Side-chain replacements in an antibody Fv against a velvet domain-containing protein

The target is a velvet domain-containing protein from Penicillium.

Target sequence: MAAREFNLTFEAAPPANVRPGVPFAIPMVIAVRPIGTPASSGHHLVVNASLRDENCTAAAVELGGSLTASVISGRATFSSLMIPRPGRYRIRVMLSAATNNGVVTKEYVDSEVINVNAAA

Starting Fv sequence: VH: QVQLVQSGAEVKKPGSSVKVSCKASGYIFDIYAYSWVRQAPGQGLEYLGIIVELFNKTNYNEKFKGRVTITADKSTSTAYMELSSLRSEDTAVYYCAREDVDPGEPNVPEDVWGQGTMVTVSS VL: DVVMTQSPLSLPVTLGQPASISCRSSQSLLDSDGDTKLYWFQQRPGQSPRRLIYKASNRDSGVPDRFSGSGSGTDFTLKISRVEAEDVGVYYCMQTIQAPRTFGQGTKLEIK

Predicted complex (target, then binder):
């Protein structure tokens, strides 16, 4: 397997509890730190967020808000994220690089469980 | 059901243009790349270009010298390929295909192809 | 452009016998990320292409284990250990190391 180029961490994690349809109170922030030589320097780095069930087996429910963000100064920020349906989920953040020949997936990170509950 | 469904066959005159559609269903359209490949009757596969929807970037095979335009419409989950200044040698079946950027396990792009669209260019 | 050269272009095979298809590239397909950017496709008569092998040697989901890919650098091979009737079609190698993506000429596999 190819060596990892980046380490992704949640600098500002999703809330552990949120009401359905209510945007996250604090924007989610991902720190993107290069490991070793920056093989992807000169490429455009982008992250996207997707919603997974709590066991990360499949996409469970549509995630609302701005689902893509550019990496600027080692950070990417997702504003106005919201989950419309009650349940237990994780957010997957995937890092990609655009090349002249397509998109190359680099790394991803999954959040802790988010409990989406009307009583939250 | 994950699928790509292309528009129907077209008969065109030389010098005109054709626009082939490729509608995605069963998945989230905008996190993938969409490529276009053609095949003249009895011939091999030839790459036309790609659109990386996430970044709205395109890359074309220079052989077509600006005659090809690839676009996407996120609101209708549809990719398009337009070929202008048609010639008889452009007669071919045109395919769209999707690359999967979701890393899954292993980190493998999923291969999804449209059914093909026959474009016939005749005077 | 990277030139992809397949041989043979026509491959008649007896049912149950092995088949081997060669693909040679005009430059190395080993990428800086450690992956070899070579892919194999099958096109059955009247159908869309289907990817069989990605990154030189890895089978796609649902591809029978009688198909295997090998090779490195500029020389690659697709093998079918025991040809079945449904394997009839044209096989293409393709590179993604350099834009534009390019295919080999195709190898037509037929049952004798």
């Amino acid at each position: 397997m190819a060596a990892r180029e980046f380490n992704l961490t949640f600098e500002a994690a999703p809330p552990a509890n949120v009401r359905p349809g209510v945007p996250f109170a604090i924007p989610m922030v991902i720190a993107v730190r290069p490991i070793g030589t920056p093989a992807s320097s000169g490429h455009h780095l982008v992250v996207n967020a997707s919603l997974r069930d709590e066991n990360c087996t499949a996409a469970a429910v549509e995630l609302g808000g701005s689902l893509t963000a550019s990496v600027i100064s080692g950070r990417a920020t997702f504003s106005s994220l919201m989950i419309p349906r009650p349940g237990r989920y994780r957010i997957r953040v995937m890092l990609s690089a655009a090349t002249n020949n397509g998109v190359v997936t680099k790394e991803y990170v999954d959040s802790e469980v988010i409990n989406v509950n009307a009583a939250a | 059901q994950v699928q790509l469904v292309q528009s129907g066959a077209e008969v065109k005159k030389p010098g005109s243009s054709v626009k082939v559609s490729c509608k995605a269903s069963g998945y989230i359209f905008d996190i993938y790349a969409y490529s276009w490949v053609r095949q003249a009757p009895g011939q091999g596969l030839e790459y036309l270009g790609i659109i990386v929807e996430l970044f709205n970037k395109t890359n074309y095979n220079e052989k077509f010298k600006g005659r090809v335009t690839i676009t996407a419409d996120k609101s209708t989950s549809t990719a398009y390929m337009e070929l202008s200044s048609l010639r008889s040698e452009d007669t071919a079946v045109y395919y769209c295909a999707r690359e999967d950027v979701d890393p899954g396990e292993p980190n493998v792009p999923e291969d999804v192809w449209g059914q093909g669209t026959m474009v016939t260019v005749s005077s | 452009d990277v030139v992809m050269t397949q041989s043979p272009l026509s491959l008649p095979v007896t049912l149950g016998q092995p088949a081997s298809i060669s693909c040679r590239s005009s430059q190395s397909l080993l990428d800086s990320d450690g992956d070899t950017k070579l892919y194999w496709f099958q096109q059955r008569p009247g159908q869309s292409p289907r990817r069989l092998i990605y990154k030189a040697s890895n089978r796609d989901s649902g591809v029978p284990d009688r198909f295997s890919g090998s090779g490195s650098g500029t020389d690659f091979t697709l093998k079918i250990s025991r040809v079945e009737a449904e394997d009839v079609g044209v096989y293409y190698c393709m590179q993604t190391i350099q834009a534009p993506r390019t295919f080999g000429q195709g190898t037509k596999l037929e049952i004798k």

Every structure and binding outcome here is computed, and none has been measured.

The first mutant carries H:I28T, H:K57L and H:N107G (H: and L: mark the heavy and light chains, each numbered sequentially, and target residues have no prefix). The starting Fv has no reliable pose, so the old contacts are unknown. In silico, affinity improves greatly, and this mutant becomes the parent, the best design so far. H:Leu57 rests against His44, Ala98, Thr99 and Asn100, while the other new residues make no lasting contact. Leucine may suit this patch better than charged lysine, but its contribution is not isolated.

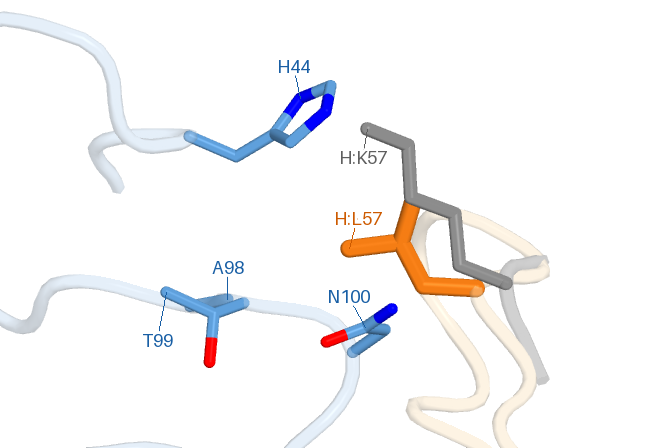
H:K57L near His44, Ala98, Thr99 and Asn100, with the old binder laid onto the new pose (old side chain gray, new orange, target blue). Only one of the repeated predictions is pictured each time, with dashes for its possible hydrogen bonds; the text goes by what most predictions agree on, which may be fewer bonds.

L:D35K and L:R101H replace an aspartate that grazes Ala2 and an arginine that hydrogen-bonds to the backbone and side chain of Asn101. Predicted binding is weaker than the parent's, and the pair is dropped. Histidine keeps those bonds and lysine lies against Ala2, but H:Ile50 loses contact with Asn101, which may signal a poorer fit around that loop.

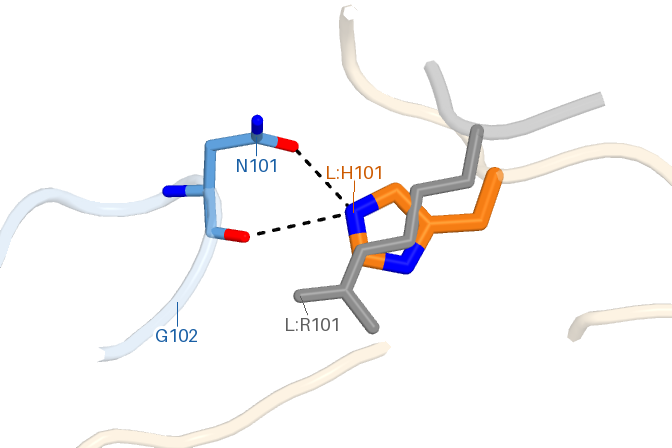
L:R101H beside Asn101 and Gly102.

Next come H:I50S, H:P103E and L:A99T. H:Ile50 and L:Ala99 both pack against Asn101, while H:Pro103 has no stable partner. The computed consequence is greatly weakened binding, so the parent stays. No dependable pose remains, perhaps because polar replacements spoil the packing around Asn101 or because the heavy chain's CDR3 loop loses proline's stiffness.

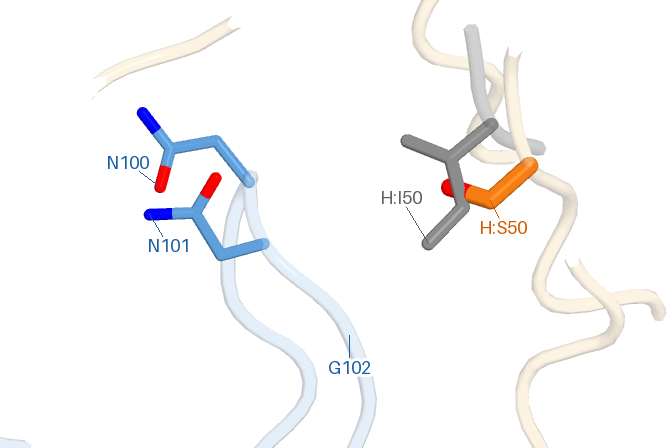
H:I50S beside Asn100, Asn101 and Gly102.

H:E99M changes a residue with no lasting contact, and L:R101N shortens the side chain bonded to Asn101. In the prediction this mutant looks like a step backward, and it is discarded. The new asparagine only brushes Asn101, and neighboring packing on Asn100 and Asn101 is lost. It probably lacks the reach to reproduce arginine's bonding.

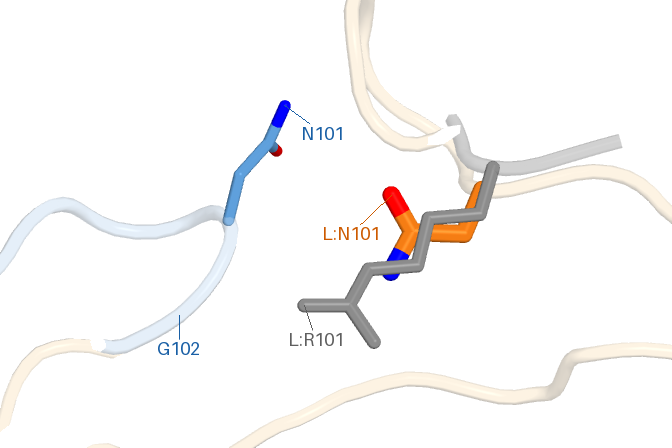
L:R101N beside Asn101 and Gly102.

H:I31Y and H:A33R enlarge an isoleucine lying against Val46 and Thr68 and an alanine just touching Gly102 and Val103. Once they are introduced, the Fv becomes a far weaker predicted binder, and neither is kept. The complex has no reliable pose, suggesting too little room for one or both side chains.

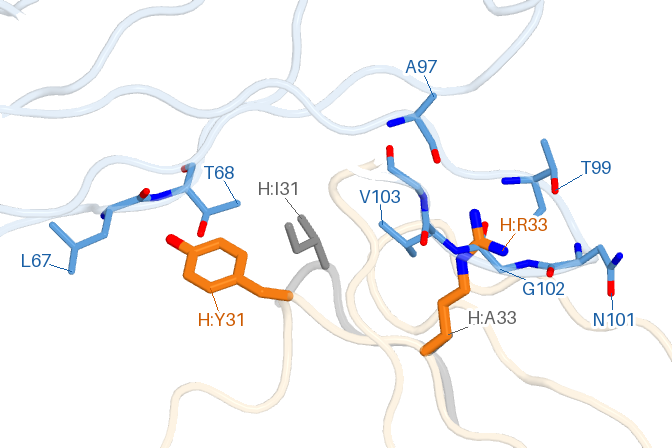
H:I31Y and H:A33R laid onto the parent's pose, near Thr68, Gly102 and Val103.

H:T58P, H:P109T and H:E110T alter residues whose only contact is a light touch of H:Thr58 on Asn100. Together they greatly improve predicted binding, giving a new parent. None of the new residues holds the target, but the pose shifts. H:Asp30 now hydrogen-bonds to Thr68, the H:Gly104 backbone bonds to Arg52, and H:Ile31 reaches Val103. H:Leu57 loses its packing on Thr99 and Asn100, while L:Asp33 escapes the like charge of Glu5. The benefit seems indirect, possibly arising from altered loop shapes.

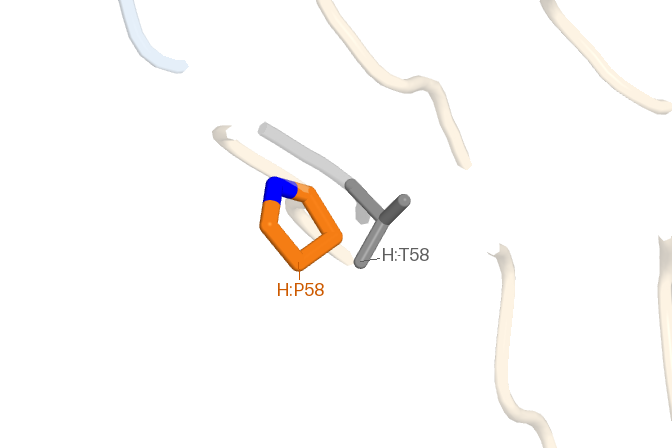
H:T58P, with no target residue close enough to draw.

H:I31L and H:Y32N replace an isoleucine touching Val46, Asn48, Thr68 and Val103 and a tyrosine with no stable contact. In silico, affinity improves over the parent, and both are carried forward. Leucine keeps Val46 and Asn48, asparagine grazes Val103, and H:Phe29 settles against Asn48, although H:Leu57 loosens from His44. A differently branched aliphatic side chain may fit these strands better, but either replacement could be responsible.

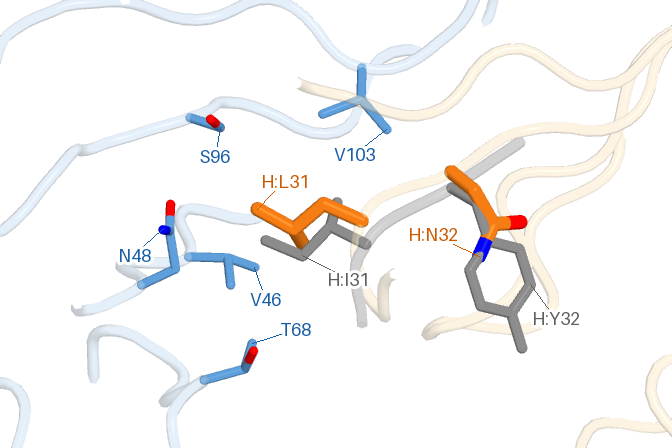
H:I31L and H:Y32N near Val46, Asn48, Thr68 and Val103.

Now consider H:N59Q, H:P103A and H:P106T. H:Asn59 lies against Asn100, the H:Pro103 backbone bonds to Asn48 and Ser50, and H:Pro106 rests on Met94 and Tyr108. Modelled binding strength is far lower, so the parent stands. Glutamine keeps its contact, but alanine only skims Ser50 and Arg92, and threonine loses Met94. The salt bridge from H:Glu105 to Arg52 and the bond from H:Gly104 to Arg92 also disappear. The prolines plausibly hold this loop in shape.

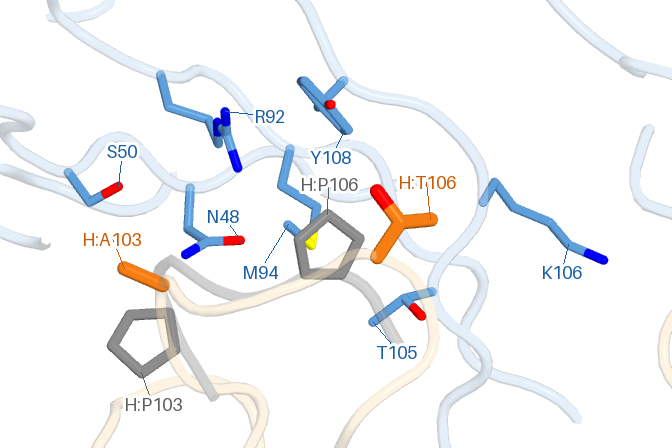
H:P103A and H:P106T near Asn48, Ser50, Arg92, Met94 and Tyr108.

H:F29H, H:F55H and H:L57S make hydrophobic positions more polar. H:Phe29 touches Asn48, H:Phe55 covers His44, Val46 and Ala98, and H:Leu57 skirts that same patch. The predicted consequence is weakened binding, and the mutant is set aside. H:His55 hydrogen-bonds to His44 but leaves Val46, the other new residues make no lasting contact, and H:Pro106 loses Met94. The combined loss of packing may outweigh the new bond.

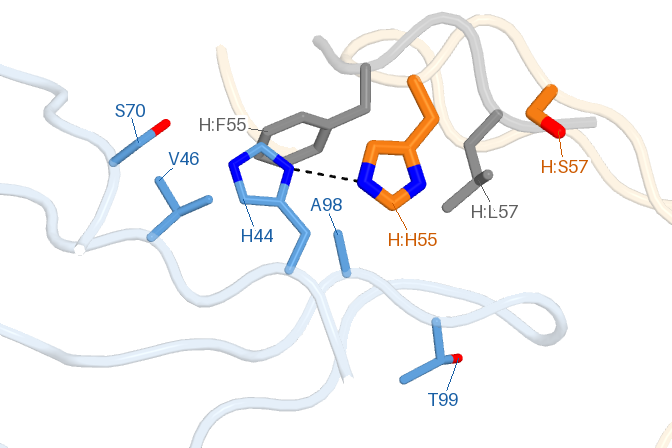
H:F55H and H:L57S near His44, Val46, Ala98 and Thr99.

H:F29Y, H:D102F and L:T96V change residues that respectively pack against Asn48, brush Met94 and bond through the backbone to Asn101. Computationally the mutant looks like a wash, and the parent is retained. Tyrosine leaves Asn48, phenylalanine only brushes Met94, and valine preserves the backbone bond. H:Pro103 loses its hydrogen bonds and H:Gly104 releases Arg52, perhaps offset by a new backbone bond from H:Gly107 to Thr105.

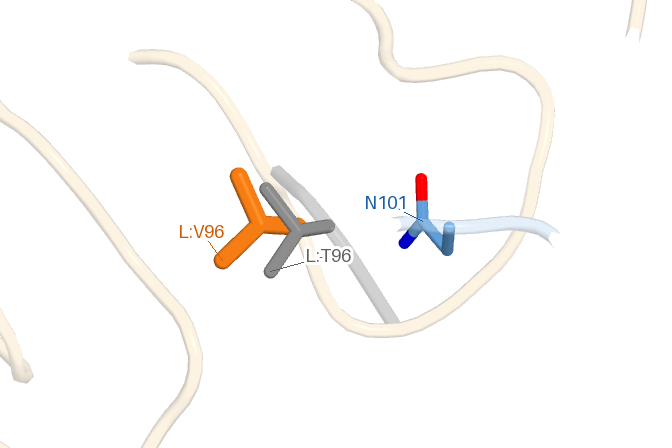
L:T96V beside Asn101.

H:L54V shortens a leucine resting on Val46, and H:N59E adds charge to a position touching Asn100. With these in place, the Fv is expected to bind more weakly, and neither is adopted. Glutamate still meets Asn100, but valine misses Val46 and only grazes Thr68, while H:Phe29 and H:Pro103 lose their hold on Asn48. Leucine's extra reach may matter here.

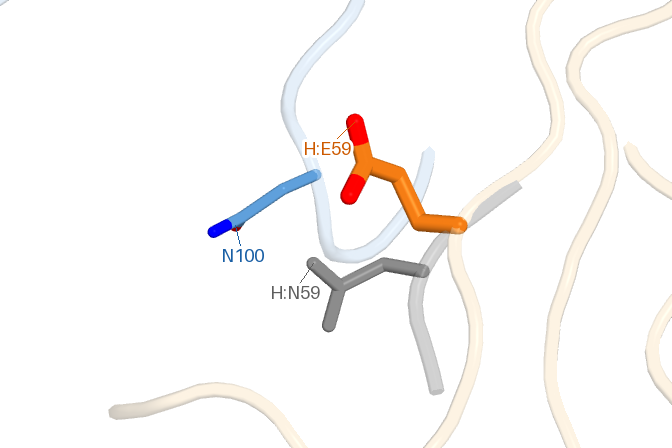
H:N59E beside Asn100.

H:V52T, H:L57I and H:E105D are conservative replacements. The valine packs against Gly102 and Val103, the leucine skims His44, Ala98 and Thr99, and the glutamate pairs with Arg52. The set weakens predicted binding and is not kept. Aspartate preserves the salt bridge and isoleucine packs against His44, but threonine loses Val103 and H:Phe29 leaves Asn48. A hydroxyl may be unwelcome beside nonpolar Val103.

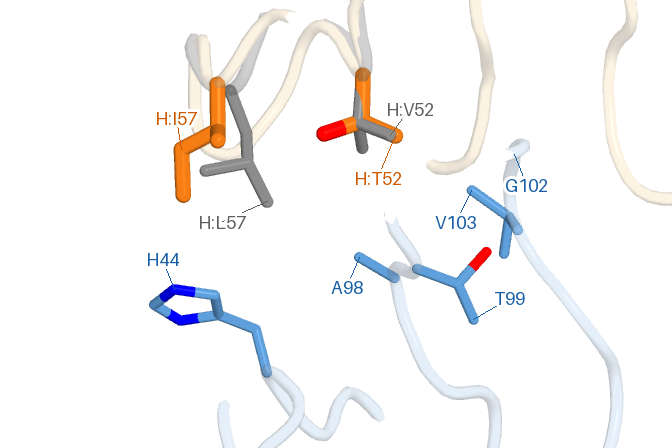
H:V52T and H:L57I near His44, Ala98, Gly102 and Val103.

H:F29R and L:S32T replace the ring on Asn48 and a serine lightly touching Ala3, Glu5 and Ala39. In silico, affinity is on par with the parent, which stays. Arginine finds no stable partner, while L:Thr32 forms a main-chain hydrogen bond with Ala3 and H:Leu31 gains Val103. The phenylalanine's contact seems dispensable, or at least readily compensated.

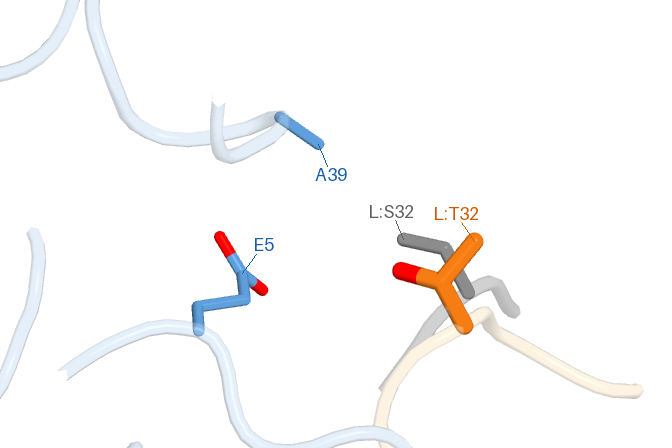
L:S32T near Glu5 and Ala39.

H:F29Y returns with H:G104D and H:G107T. In the parent, H:Phe29 touches Asn48, the H:Gly104 backbone bonds to Arg52 and Arg92, and H:Gly107 grazes Thr105. Computed binding strength is lower, and the mutant is dropped. H:Asp104 forms a salt bridge with Arg52, but H:Glu105 loses its own, and H:Pro103 no longer bonds to Asn48 or Ser50. The added acid seems merely to displace another, and the loop may prefer glycine's backbone freedom.

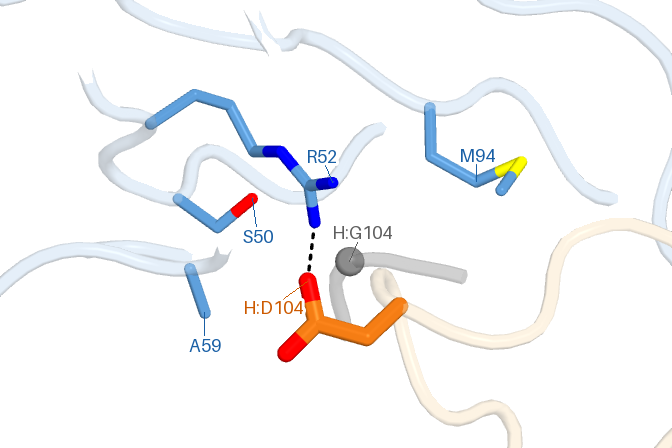
H:G104D near Ser50, Arg52, Ala59 and Met94.

H:D30K, H:I50L and L:R101N alter an aspartate hydrogen-bonded to Thr68 and the isoleucine and arginine that hold Asn101. The modelled consequence is weakened binding, leaving the parent in place. Lysine loses Thr68, leucine contacts Asn101 and Gly102, and the new asparagine bonds to the side chain of Asn101 but not its backbone. L:Thr96 and L:Ala99 also release Asn101. New polar contacts, including a salt bridge from L:Asp33 to Lys106, apparently fail to compensate.

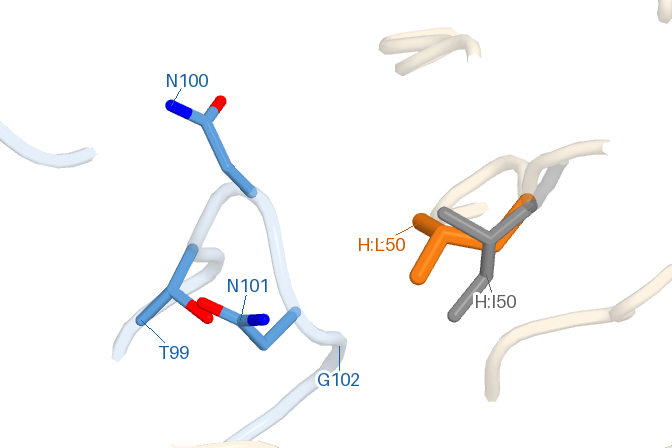
H:I50L beside Thr99, Asn100, Asn101 and Gly102.

H:P103S, L:Q98N and L:R101T replace the proline bonded to Asn48 and Ser50, a glutamine grazing Asn101, and the arginine bonded to Asn101. In the prediction this looks like a large step backward, and the set is discarded. Serine touches Asn48 without the backbone bonds, threonine misses the Asn101 backbone, and L:Ala99 loses its packing. A looser heavy-chain loop and a poorer grip on Asn101 may both contribute.

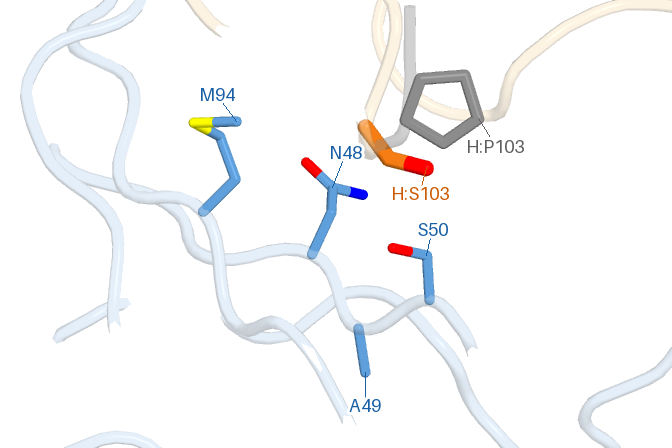
H:P103S near Asn48, Ala49, Ser50 and Met94.

H:F55N, H:V101I and L:T96Q change the ring over His44, Val46 and Ala98, a valine against Val103, and a threonine whose backbone bonds to Asn101. Once they are introduced, the Fv is predicted to bind about as tightly as before, so the parent remains. Asparagine only brushes His44 and Ala98, and isoleucine keeps Val103. Glutamine adds a bond to the Asn101 backbone and H:Leu54 picks up His44, which may make up for the missing ring.

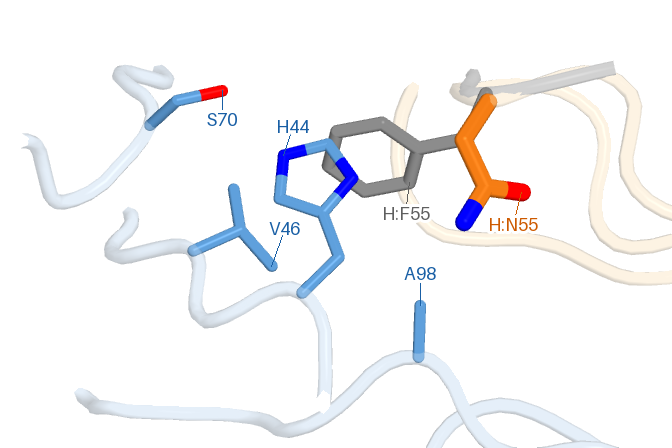
H:F55N near His44, Val46, Ser70 and Ala98.

The best design overall carries H:I28T, H:I31L, H:Y32N, H:K57L, H:T58P, H:N107G, H:P109T and H:E110T, with the light chain unchanged. Its pose is confidently modelled, and it is predicted to bind far better than the starting Fv.

Final sequence: VH: QVQLVQSGAEVKKPGSSVKVSCKASGYTFDLNAYSWVRQAPGQGLEYLGIIVELFNLPNYNEKFKGRVTITADKSTSTAYMELSSLRSEDTAVYYCAREDVDPGEPGVTTDVWGQGTMVTVSS VL: DVVMTQSPLSLPVTLGQPASISCRSSQSLLDSDGDTKLYWFQQRPGQSPRRLIYKASNRDSGVPDRFSGSGSGTDFTLKISRVEAEDVGVYYCMQTIQAPRTFGQGTKLEIK

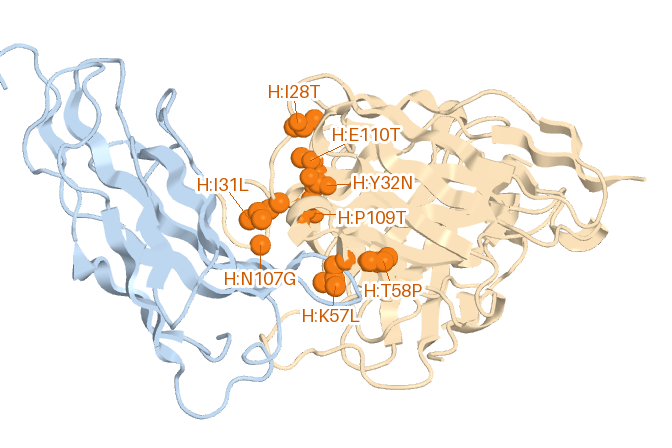
The final complex, with the target pale blue, the binder pale orange and side chains that differ from the start as orange spheres.

The predictions favor a binder that covers His44, Val46, Ala98 and Val103 with nonpolar side chains, here H:Leu31, H:Val52, H:Leu54, H:Phe55 and H:Val101, with H:Asp30 bonding to Thr68 alongside. They favor enclosing Asn101 between the nonpolar H:Ile50 and L:Ala99 and a long hydrogen-bond donor, L:Arg101. They also favor keeping H:Pro103, H:Gly104, H:Glu105 and H:Pro106, a loop that offers backbone bonds to the target's strands, an acid to Arg52 and a ring to Met94 and Tyr108.

H:Phe29, H:Phe55 and L:Thr96 can change at little predicted cost in some combinations. The changes to avoid are replacing H:Pro103 or L:Arg101, adding bulk at heavy-chain positions 31 and 33 together, and making the aliphatic contacts shorter or more polar. Because every mutant combines replacements, each of these preferences remains an inference.